# Reading a nanobody interface, mutation by mutation

The target is a polymerase beta nucleotidyltransferase domain-containing protein from Bacteroides, possibly a single domain of it: MNRVLWQQYGLSEINGKRIMDVFSRFSEVQEAVLFGSRAKGNYRQGSDIDIAVKGTVSKDVLSALLVAFDETVLPYFVDIVVYDHIKNIALKEHIDRVGICIYSAL

The starting binder is a nanobody (VHH): QVQLVETGGGLVQPGGSLRLSCTASGFTSSTGMRTWYRQAPGKQRELVAVISRKYGIENYTDSVRGRFTISRDNTKNMVYLQMNSLKPEDTAVYYCNVQKNRSWGQGTQVTVSS

The predicted pose of the binder on its target:
């Protein structure tokens, strides 16, 4: 995967590394895709970090991810959805159109 | 800053039930994550249950699944843990927490013994 330009999405390199480090601990996560205001470029200071995860992400894995992000020193709430479980078609189309792959398990 | 007060612990026989309560004072998100953890002597604190409407989640560690139920009362900013079919291995100090809070309450002791 190519290097992510975190500052383009209003995030420091250190905070980007913290995000990557969390995902690297979960083999069930094959990809993580940034979406929402940060991906569109219209974020505000303090905006949440919206991430869609792809892979074999069960309810248990999602819970563990939420706890892991909560334990970081990231000064933002991280919102996680499981891409394959999204029922709202507009959300899924938004992610497909503007989403930025920030993590890949390769 | 958030202050957390856990209550409802006690001494109970195996197979018994207890209901733990957690009061959070200070700012908390109505949709944010609420958790219960426990810590047995000589062990690390472990996650027991998590609930969040924001993430559509109610989940439990394997050892308590089907026996414990996490719930919350948004009007009173309270979270609960209903513990049924208690076992000696459930003996621990139980702690609640809210999303992004770094401090802990004193916890409430649960002792399951014959």
């Amino acid at each position: 995967m190519n290097r992510v330009l975190w500052q383009q999405y209003g995030l420091s390199e250190i905070n980007g590394k913290r995000i990557m480090d969390v995902f690297s601990r979960f083999s069930e996560v094959q990809e993580a895709v940034l979406f929402g205001s940060r991906a569109k470029g219209n974020y505000r200071q303090g905006s949440d970090i919206d991430i869609a995860v792809k892979g074999t992400v069960s309810k248990d894995v999602l819970s563990a991810l939420l706890v892991a992000f909560d334990e970081t020193v990231l000064p933002y709430f991280v919102d996680i959805v499981v891409y394959d479980h999204i029922k709202n078609i507009a959300l899924k189309e938004h992610i497909d159109r503007v989403g930025i792959c920030i993590y890949s398990a390769l | 800053q958030v202050q957390l007060v856990e209550t409802g612990g006690g001494l109970v026989q195996p197979g018994g039930s207890l209901r733990l309560s957690c009061t959070a004072s200070g700012f908390t998100s109505s949709t944010g994550m609420r958790t219960w953890y426990r810590q047995a002597p000589g062990k690390q604190r472990e996650l027991v249950a998590v609930i969040s409407r924001k993430y559509g989640i109610e989940n439990y560690t394997d050892s308590v699944r089907g026996r414990f139920t996490i719930s919350r009362d948004n009007t009173k900013n309270m979270v609960y843990l209903q513990m049924n079919s208690l076992k000696p291995e459930d003996t621990a100090v139980y702690y609640c927490n809210v999303q992004k809070n770094r401090s802990w309450g004193q916890g409430t002791q649960v002792t399951v013994s014959s």

Residues are numbered sequentially along each chain, without an antibody numbering scheme. The site on the target has a helical side, including K59, D60, L62, S63, L66 and D70, and a strand running from V78 to V81. A loop carrying T72 and F77 joins them, and the acidic D48 and D50 lie near D79 of the strand.

All structures and effects here are computed by a structural model: plausible, but untested by experiment. Each variant is built on and compared with the running best, initially the starting nanobody.

## 1. Y55H

Y55H leaves predicted affinity about where it was. In CDR2, the binder's tyrosine rests against target D79; histidine hydrogen-bonds to that aspartate and leans on target L66. Trading one polar ring for another seems to be an even exchange in this setting, and Y55 stays.

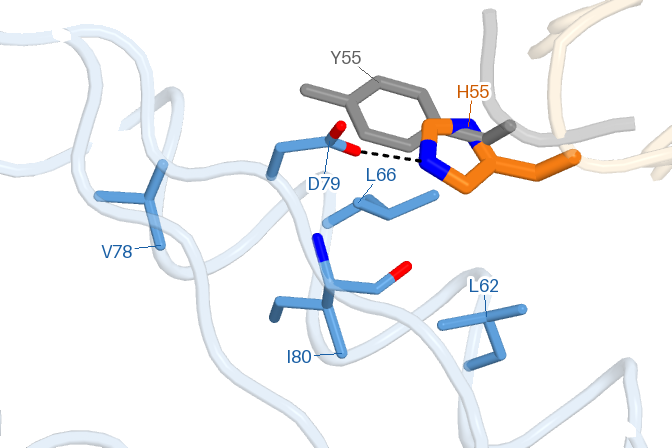
Y55H beside target L66 and D79, with the old side chain in gray, the new one in orange and target residues in blue. In every panel, a dashed line is a polar contact in that particular model; some don't hold up in repeat predictions, and the text doesn't count them.

## 2. R102K

The predicted effect of R102K is neutral. The CDR3 arginine donates hydrogen bonds to the backbone of target D70 and T72, while lysine finds no lasting partner. Those bonds apparently contribute little, and the running best keeps R102.

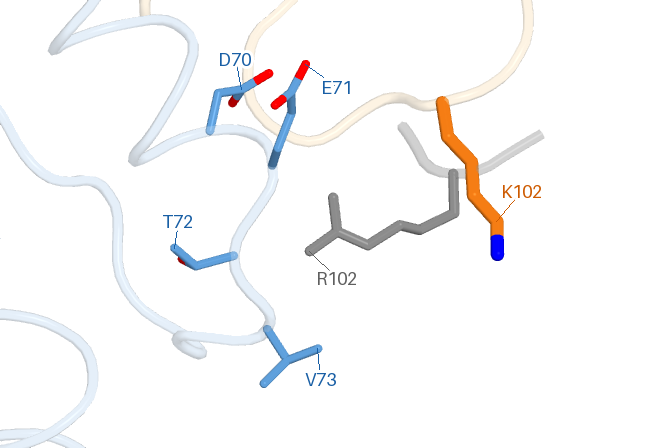
R102K near target D70, E71 and T72.

## 3. I57F

I57F comes out far ahead in the prediction. The binder's isoleucine, in CDR2, only grazes target L62 and L66. Phenylalanine lies against both, and against K59 and S63 on the same helix. The broad ring probably covers a hydrophobic patch that the shorter, branched side chain leaves exposed. This variant becomes the running best.

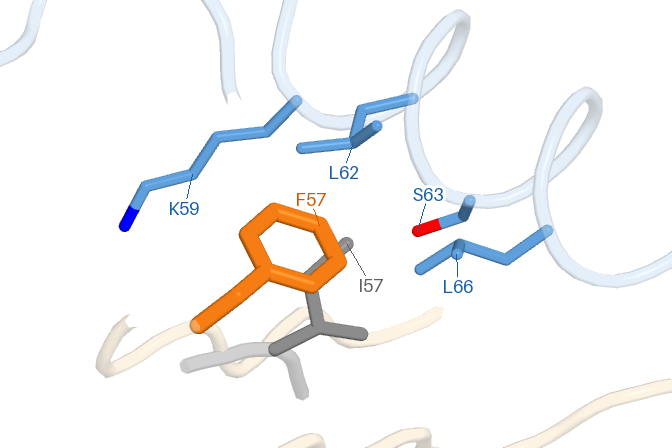
I57F against target K59, L62, S63 and L66.

## 4. F57M

F57M is expected to hurt binding. Methionine still reaches target L62, S63 and L66, but loses K59. Both side chains are hydrophobic, so the difference likely lies in shape: a flat, rigid ring covers more helix and gives up less freedom on binding than a flexible chain. F57 is retained.

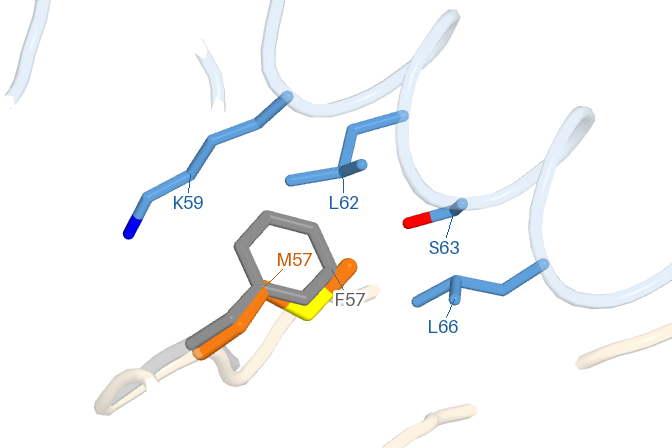
F57M with target K59, L62, S63 and L66.

## 5. R102H

With R102H, the prediction hardly moves. Arginine here hydrogen-bonds to the backbone of target E71 and T72, whereas histidine merely brushes D70. As with lysine, giving up these bonds has no evident cost, which suggests a peripheral position. The running best is unchanged.

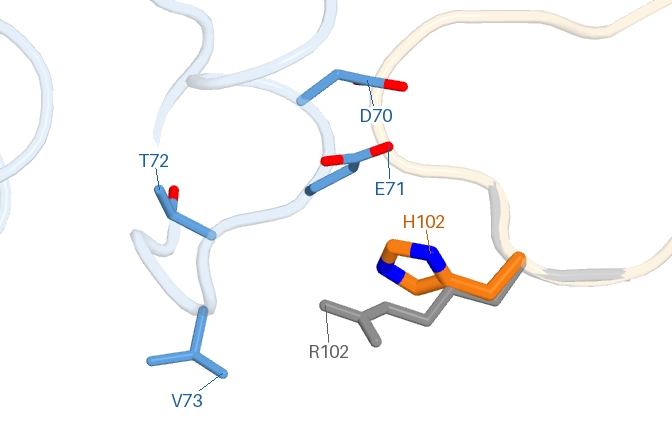
R102H beside target D70, E71 and T72.

## 6. Y55N + F57R + K100Y

Predicted affinity is much lower for Y55N + F57R + K100Y. The model cannot place this variant reliably, so only the old contacts can be read.

In the running best, binder Y55 now nestles among target F35, D79, V81 and L91 and hydrogen-bonds to D50, while F57 covers the helix. Binder K100, in CDR3, hydrogen-bonds to the backbone of target F69, D70, T72 and L74, an arrangement suited to a lysine's charged tip. Any of these replacements could be damaging, and none is kept.

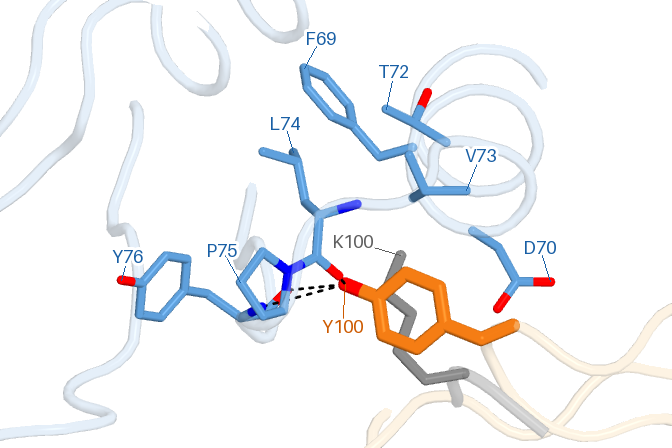
K100Y at the target segment that includes F69, D70, T72 and L74.

## 7. F57G

F57G is predicted to impair binding severely. Glycine has no side chain to lay on target K59, L62, S63 and L66. The effect also spreads: binder K54 loses its salt bridges to target D50 and D79, while binder R53 picks up D48 and F77. The ring may therefore help seat the whole of CDR2, and it stays.

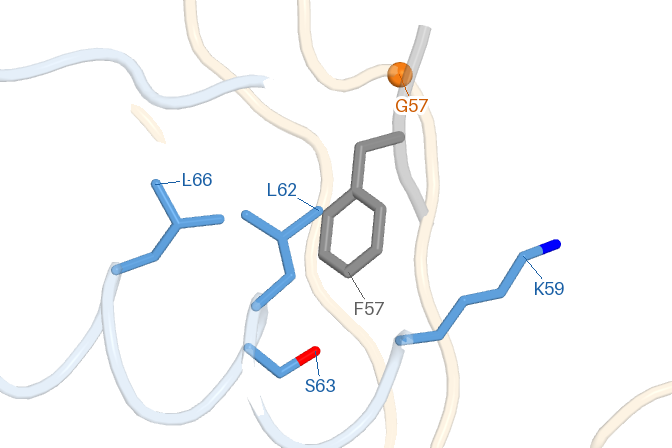
F57G opposite target K59, L62, S63 and L66.

## 8. M33L + S52Q + G56D

The predicted effect of M33L + S52Q + G56D is positive. Binder S52 scarcely reaches target D79, but the longer glutamine rests on L66 and hydrogen-bonds to the backbone of I80. In CDR1, leucine 33 keeps methionine's contact with target L66, though here not with D70. Position 56 makes no stable contact before or after.

An amide is a good partner for an exposed strand backbone, making Q52 a plausible source of the gain, but it is not tested alone. All three mutations enter the running best.

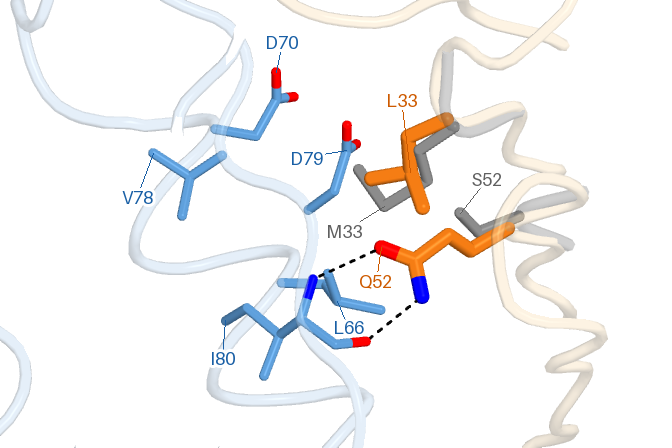
S52Q and M33L near target L66, D70, D79 and I80.

## 9. R102K

On this new background, R102K comes out level in the prediction. Lysine gives up arginine's hydrogen bonds to the backbone of target D70 and T72, along with its contact with E71. A drawn hydrogen bond need not be a valuable one, since water can often take its place. R102 remains.

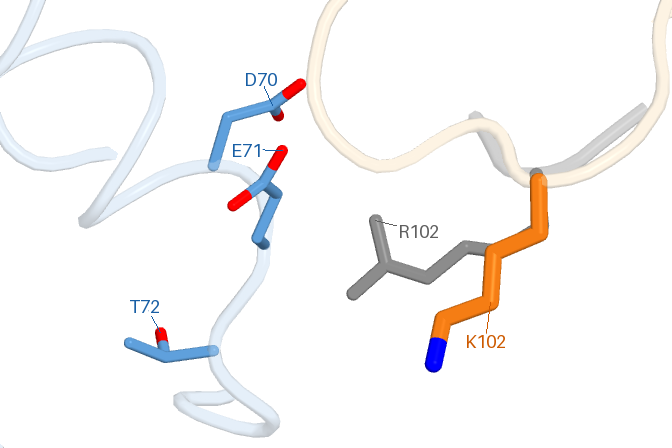
R102K next to target D70, E71 and T72.

## 10. F27V + K54R + N59S

F27V + K54R + N59S falls behind in the prediction. Valine 27 loses the binder's ring contact with target F77. Serine 59 only skims target K59, D60 and S63, to which asparagine hydrogen-bonds. Arginine 54 preserves lysine's salt bridges to target D48, D50 and D79. The two shortened side chains are the likelier causes, though their shares are unknown. The variant is set aside.

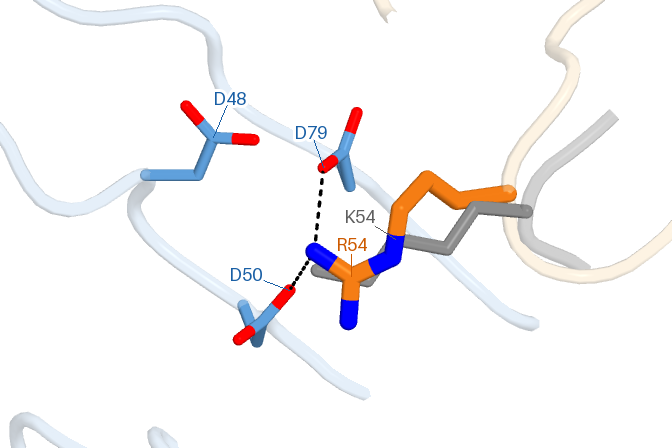
K54R among target D48, D50 and D79.

## 11. S30P + T31G + G32D

S30P + T31G + G32D is predicted to improve binding. The direct contacts do not explain why: binder P30 and G31 only graze target F77, and D32 sits near the like-charged target D79.

Elsewhere, binder Q99 gains a hydrogen bond to the backbone of target V78, while binder F27 and S29 leave F77 and R102 loses its bond to the D70 backbone. Proline and glycine change which backbone shapes are accessible, so a reshaped CDR1 may be responsible. The three mutations are carried forward together.

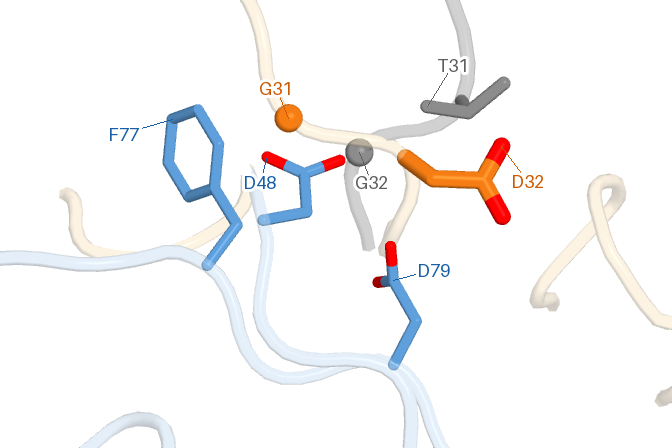
G32D and T31G near target D48, F77 and D79.

## 12. E58D

E58D is expected neither to help nor to hurt. The binder's glutamate has only a glancing contact with target K59, while aspartate forms a salt bridge and a backbone hydrogen bond with it. Surface ion pairs often barely repay the cost of shedding water, which may be the case here. E58 stays.

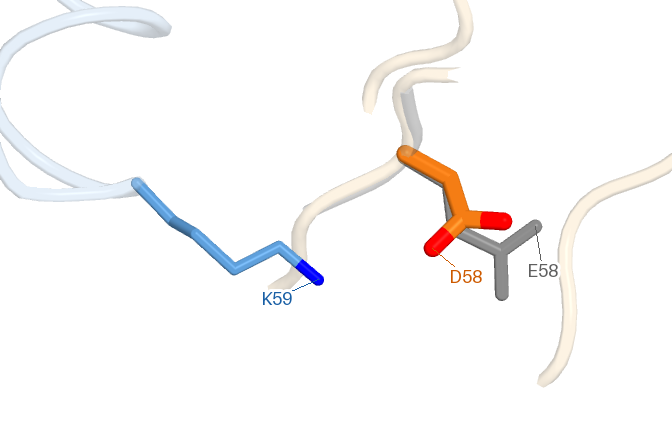
E58D beside target K59.

## 13. D32Q + V98E + R102N

For D32Q + V98E + R102N, predicted affinity is lower. Glutamine 32 removes the like-charge pairing and rests on target F77 and D79, which looks favorable. Glutamate 98 loses valine's faint contact with target D70, and asparagine 102 loses the bonds to the target backbone.

Position 102 has tolerated such losses before, so suspicion falls on the new negative charge at 98, close to an acidic surface. That remains a guess, and the running best stands.

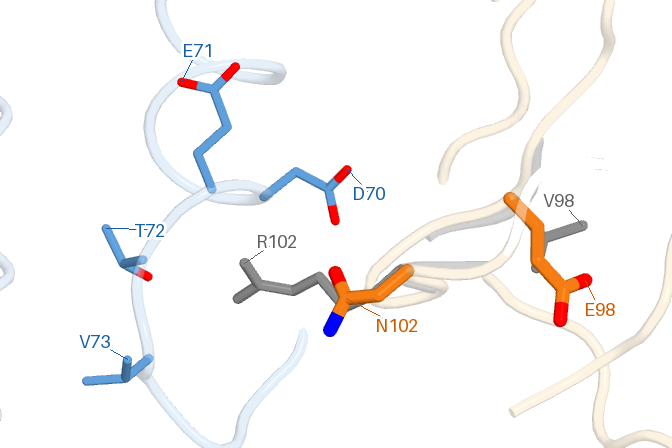
R102N and V98E near target D70, E71 and T72.

## 14. P30Y

P30Y makes no appreciable difference to predicted affinity. Despite its size, tyrosine touches target F77 as lightly as proline does, although binder S29 regains contact there. Proline itself thus seems unnecessary for the earlier CDR1 gain, but it stays in the running best.

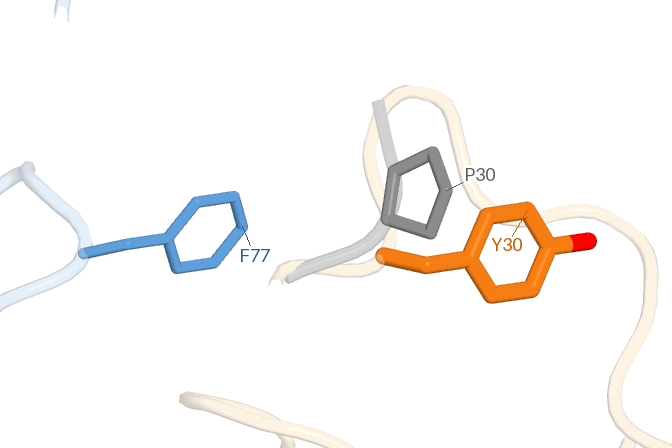
P30Y near target F77.

## 15. S29L + L33D + Q99Y

S29L + L33D + Q99Y comes out far behind in the prediction. Binder L33, which in the running best lies against target L66 and D70, becomes an aspartate close to target D79. Hydrophobic packing is thereby exchanged for probable repulsion.

Tyrosine 99 keeps the bond to the target's V78 backbone and adds contacts with F69 and D70, but binder K100 loses F77. Leucine 29 makes no lasting contact. L33D is the clearest chemical mismatch, though it is not isolated, and nothing is adopted.

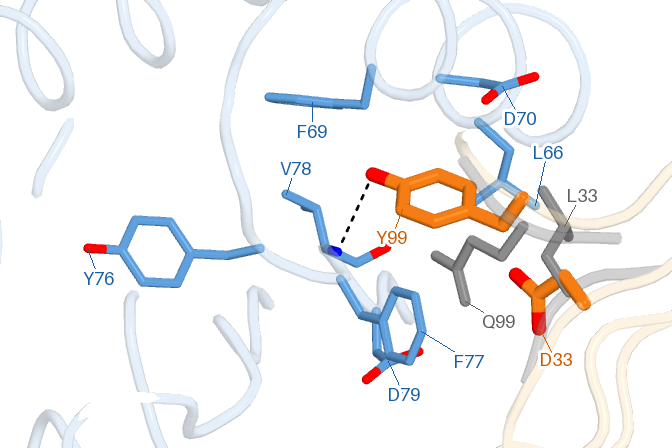
Q99Y and L33D with target L66, F69, D70, F77, V78 and D79.

## 16. Q52N + F57N + Q99Y

The predicted effect of Q52N + F57N + Q99Y is strongly negative. Asparagine 52 bonds to target D79 in place of the I80 backbone. Asparagine 57 gives up the ring's packing on the helix and just brushes target L62 and I80. Tyrosine 99 shifts the backbone bond from target V78 to Y76, and binder K54 loses D79.

Removing F57 is costly by itself and could account for much of this, so the other mutations are hard to judge. The running best holds.

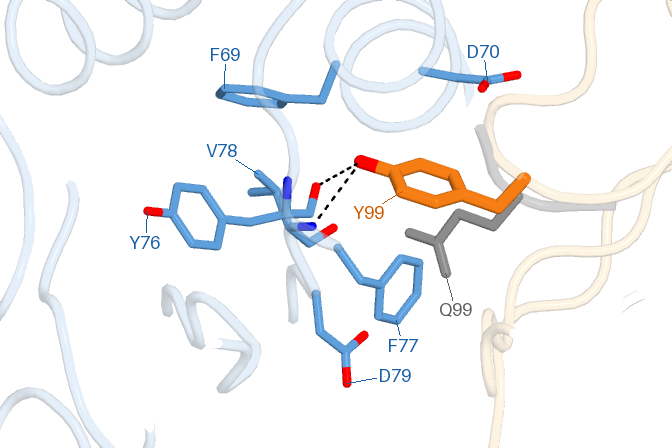
Q99Y among target D70, Y76, F77 and V78.

## 17. D32Y + Y55Q + R102T

D32Y + Y55Q + R102T is expected to hurt binding substantially. Tyrosine 32 gains a hydrogen bond to target D48 and contact with F77. Glutamine 55, however, only skims the strand, where tyrosine fits among target F35, D79, I80, V81 and L91 and bonds to D50.

Threonine 102 makes no stable contact, and binder K100 loses bonds to target F69 and T72. Losing the ring at 55 is the most plausible cause, although the combination cannot prove it. The variant is dropped.

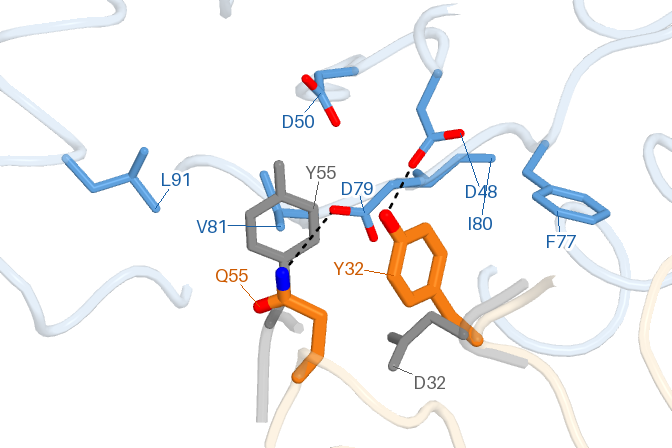
Y55Q and D32Y with target D48, D50, F77, D79, V81 and L91.

## 18. L33M + K54R + F57T

Predicted affinity drops sharply with L33M + K54R + F57T. Methionine 33 retains the contacts with target L66 and D70. Arginine 54 keeps the salt bridges to target D48, D50 and D79, though it no longer packs against D79. Threonine 57 reaches only target L62, leaving K59 and L66 uncovered. The single mutations at 57 point to F57T as the likely main cause, and the running best is kept.

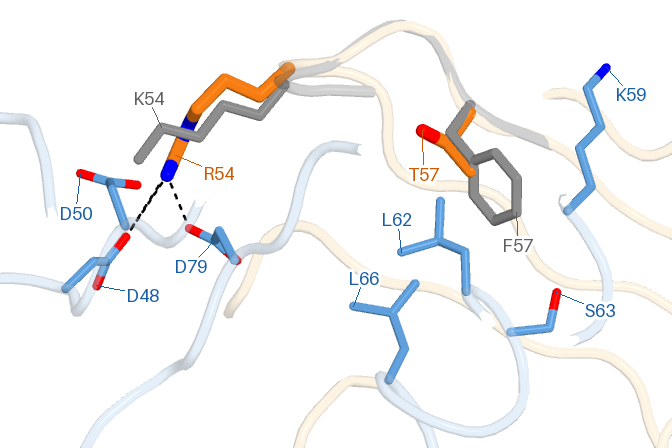
K54R and F57T with target D48, D50, D79, K59, L62 and L66.

## The resulting design

The best design overall is variant 11: QVQLVETGGGLVQPGGSLRLSCTASGFTSPGDLRTWYRQAPGKQRELVAVIQRKYDFENYTDSVRGRFTISRDNTKNMVYLQMNSLKPEDTAVYYCNVQKNRSWGQGTQVTVSS

It carries S30P + T31G + G32D + M33L + S52Q + G56D + I57F. Its interface is modelled with confidence, and it comes out far ahead of the starting nanobody in the prediction.

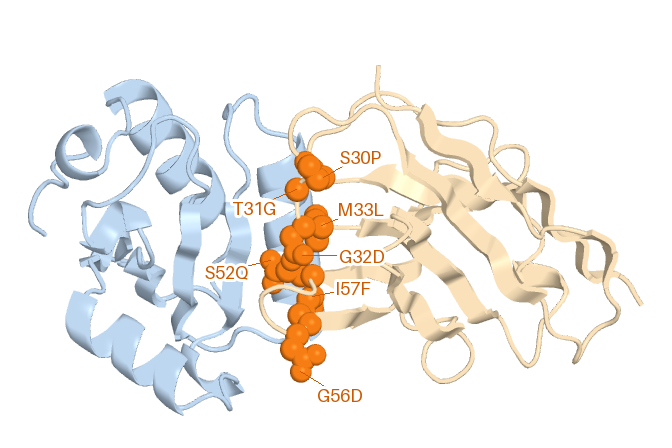
The final complex, with the target in pale blue, the binder in pale orange and side chains that differ from the start as orange spheres.

## What this target wants

Above all, the predictions favor an aromatic ring at binder position 57, covering target K59, L62 and L66. Phenylalanine beats isoleucine, methionine and glycine in direct comparisons. Evidence from combined mutations also favors a hydrophobic residue at 33, against target L66, and a ring at 55, where tyrosine meets target F35, V81 and L91. Histidine matches it, but is tested only before F57 is present.

Around these residues, the favored designs place a positive charge at binder 54, facing target D48, D50 and D79. They use Q52, Q99 and K100 to bond to the target's backbone, and N59 to bond to its helix. None of these positions is varied alone, so their individual weights are uncertain.

The predictions argue against small or polar residues at 57, against losing the ring at 55 and, more tentatively, against acids at 33 or 98. Binder D32 shows that a nearby like charge can still be tolerated. The single changes tried at 30, 58 and 102 make little difference, so the modelled gains lie more in covering the target's hydrophobic surface than in adding polar contacts at the rim.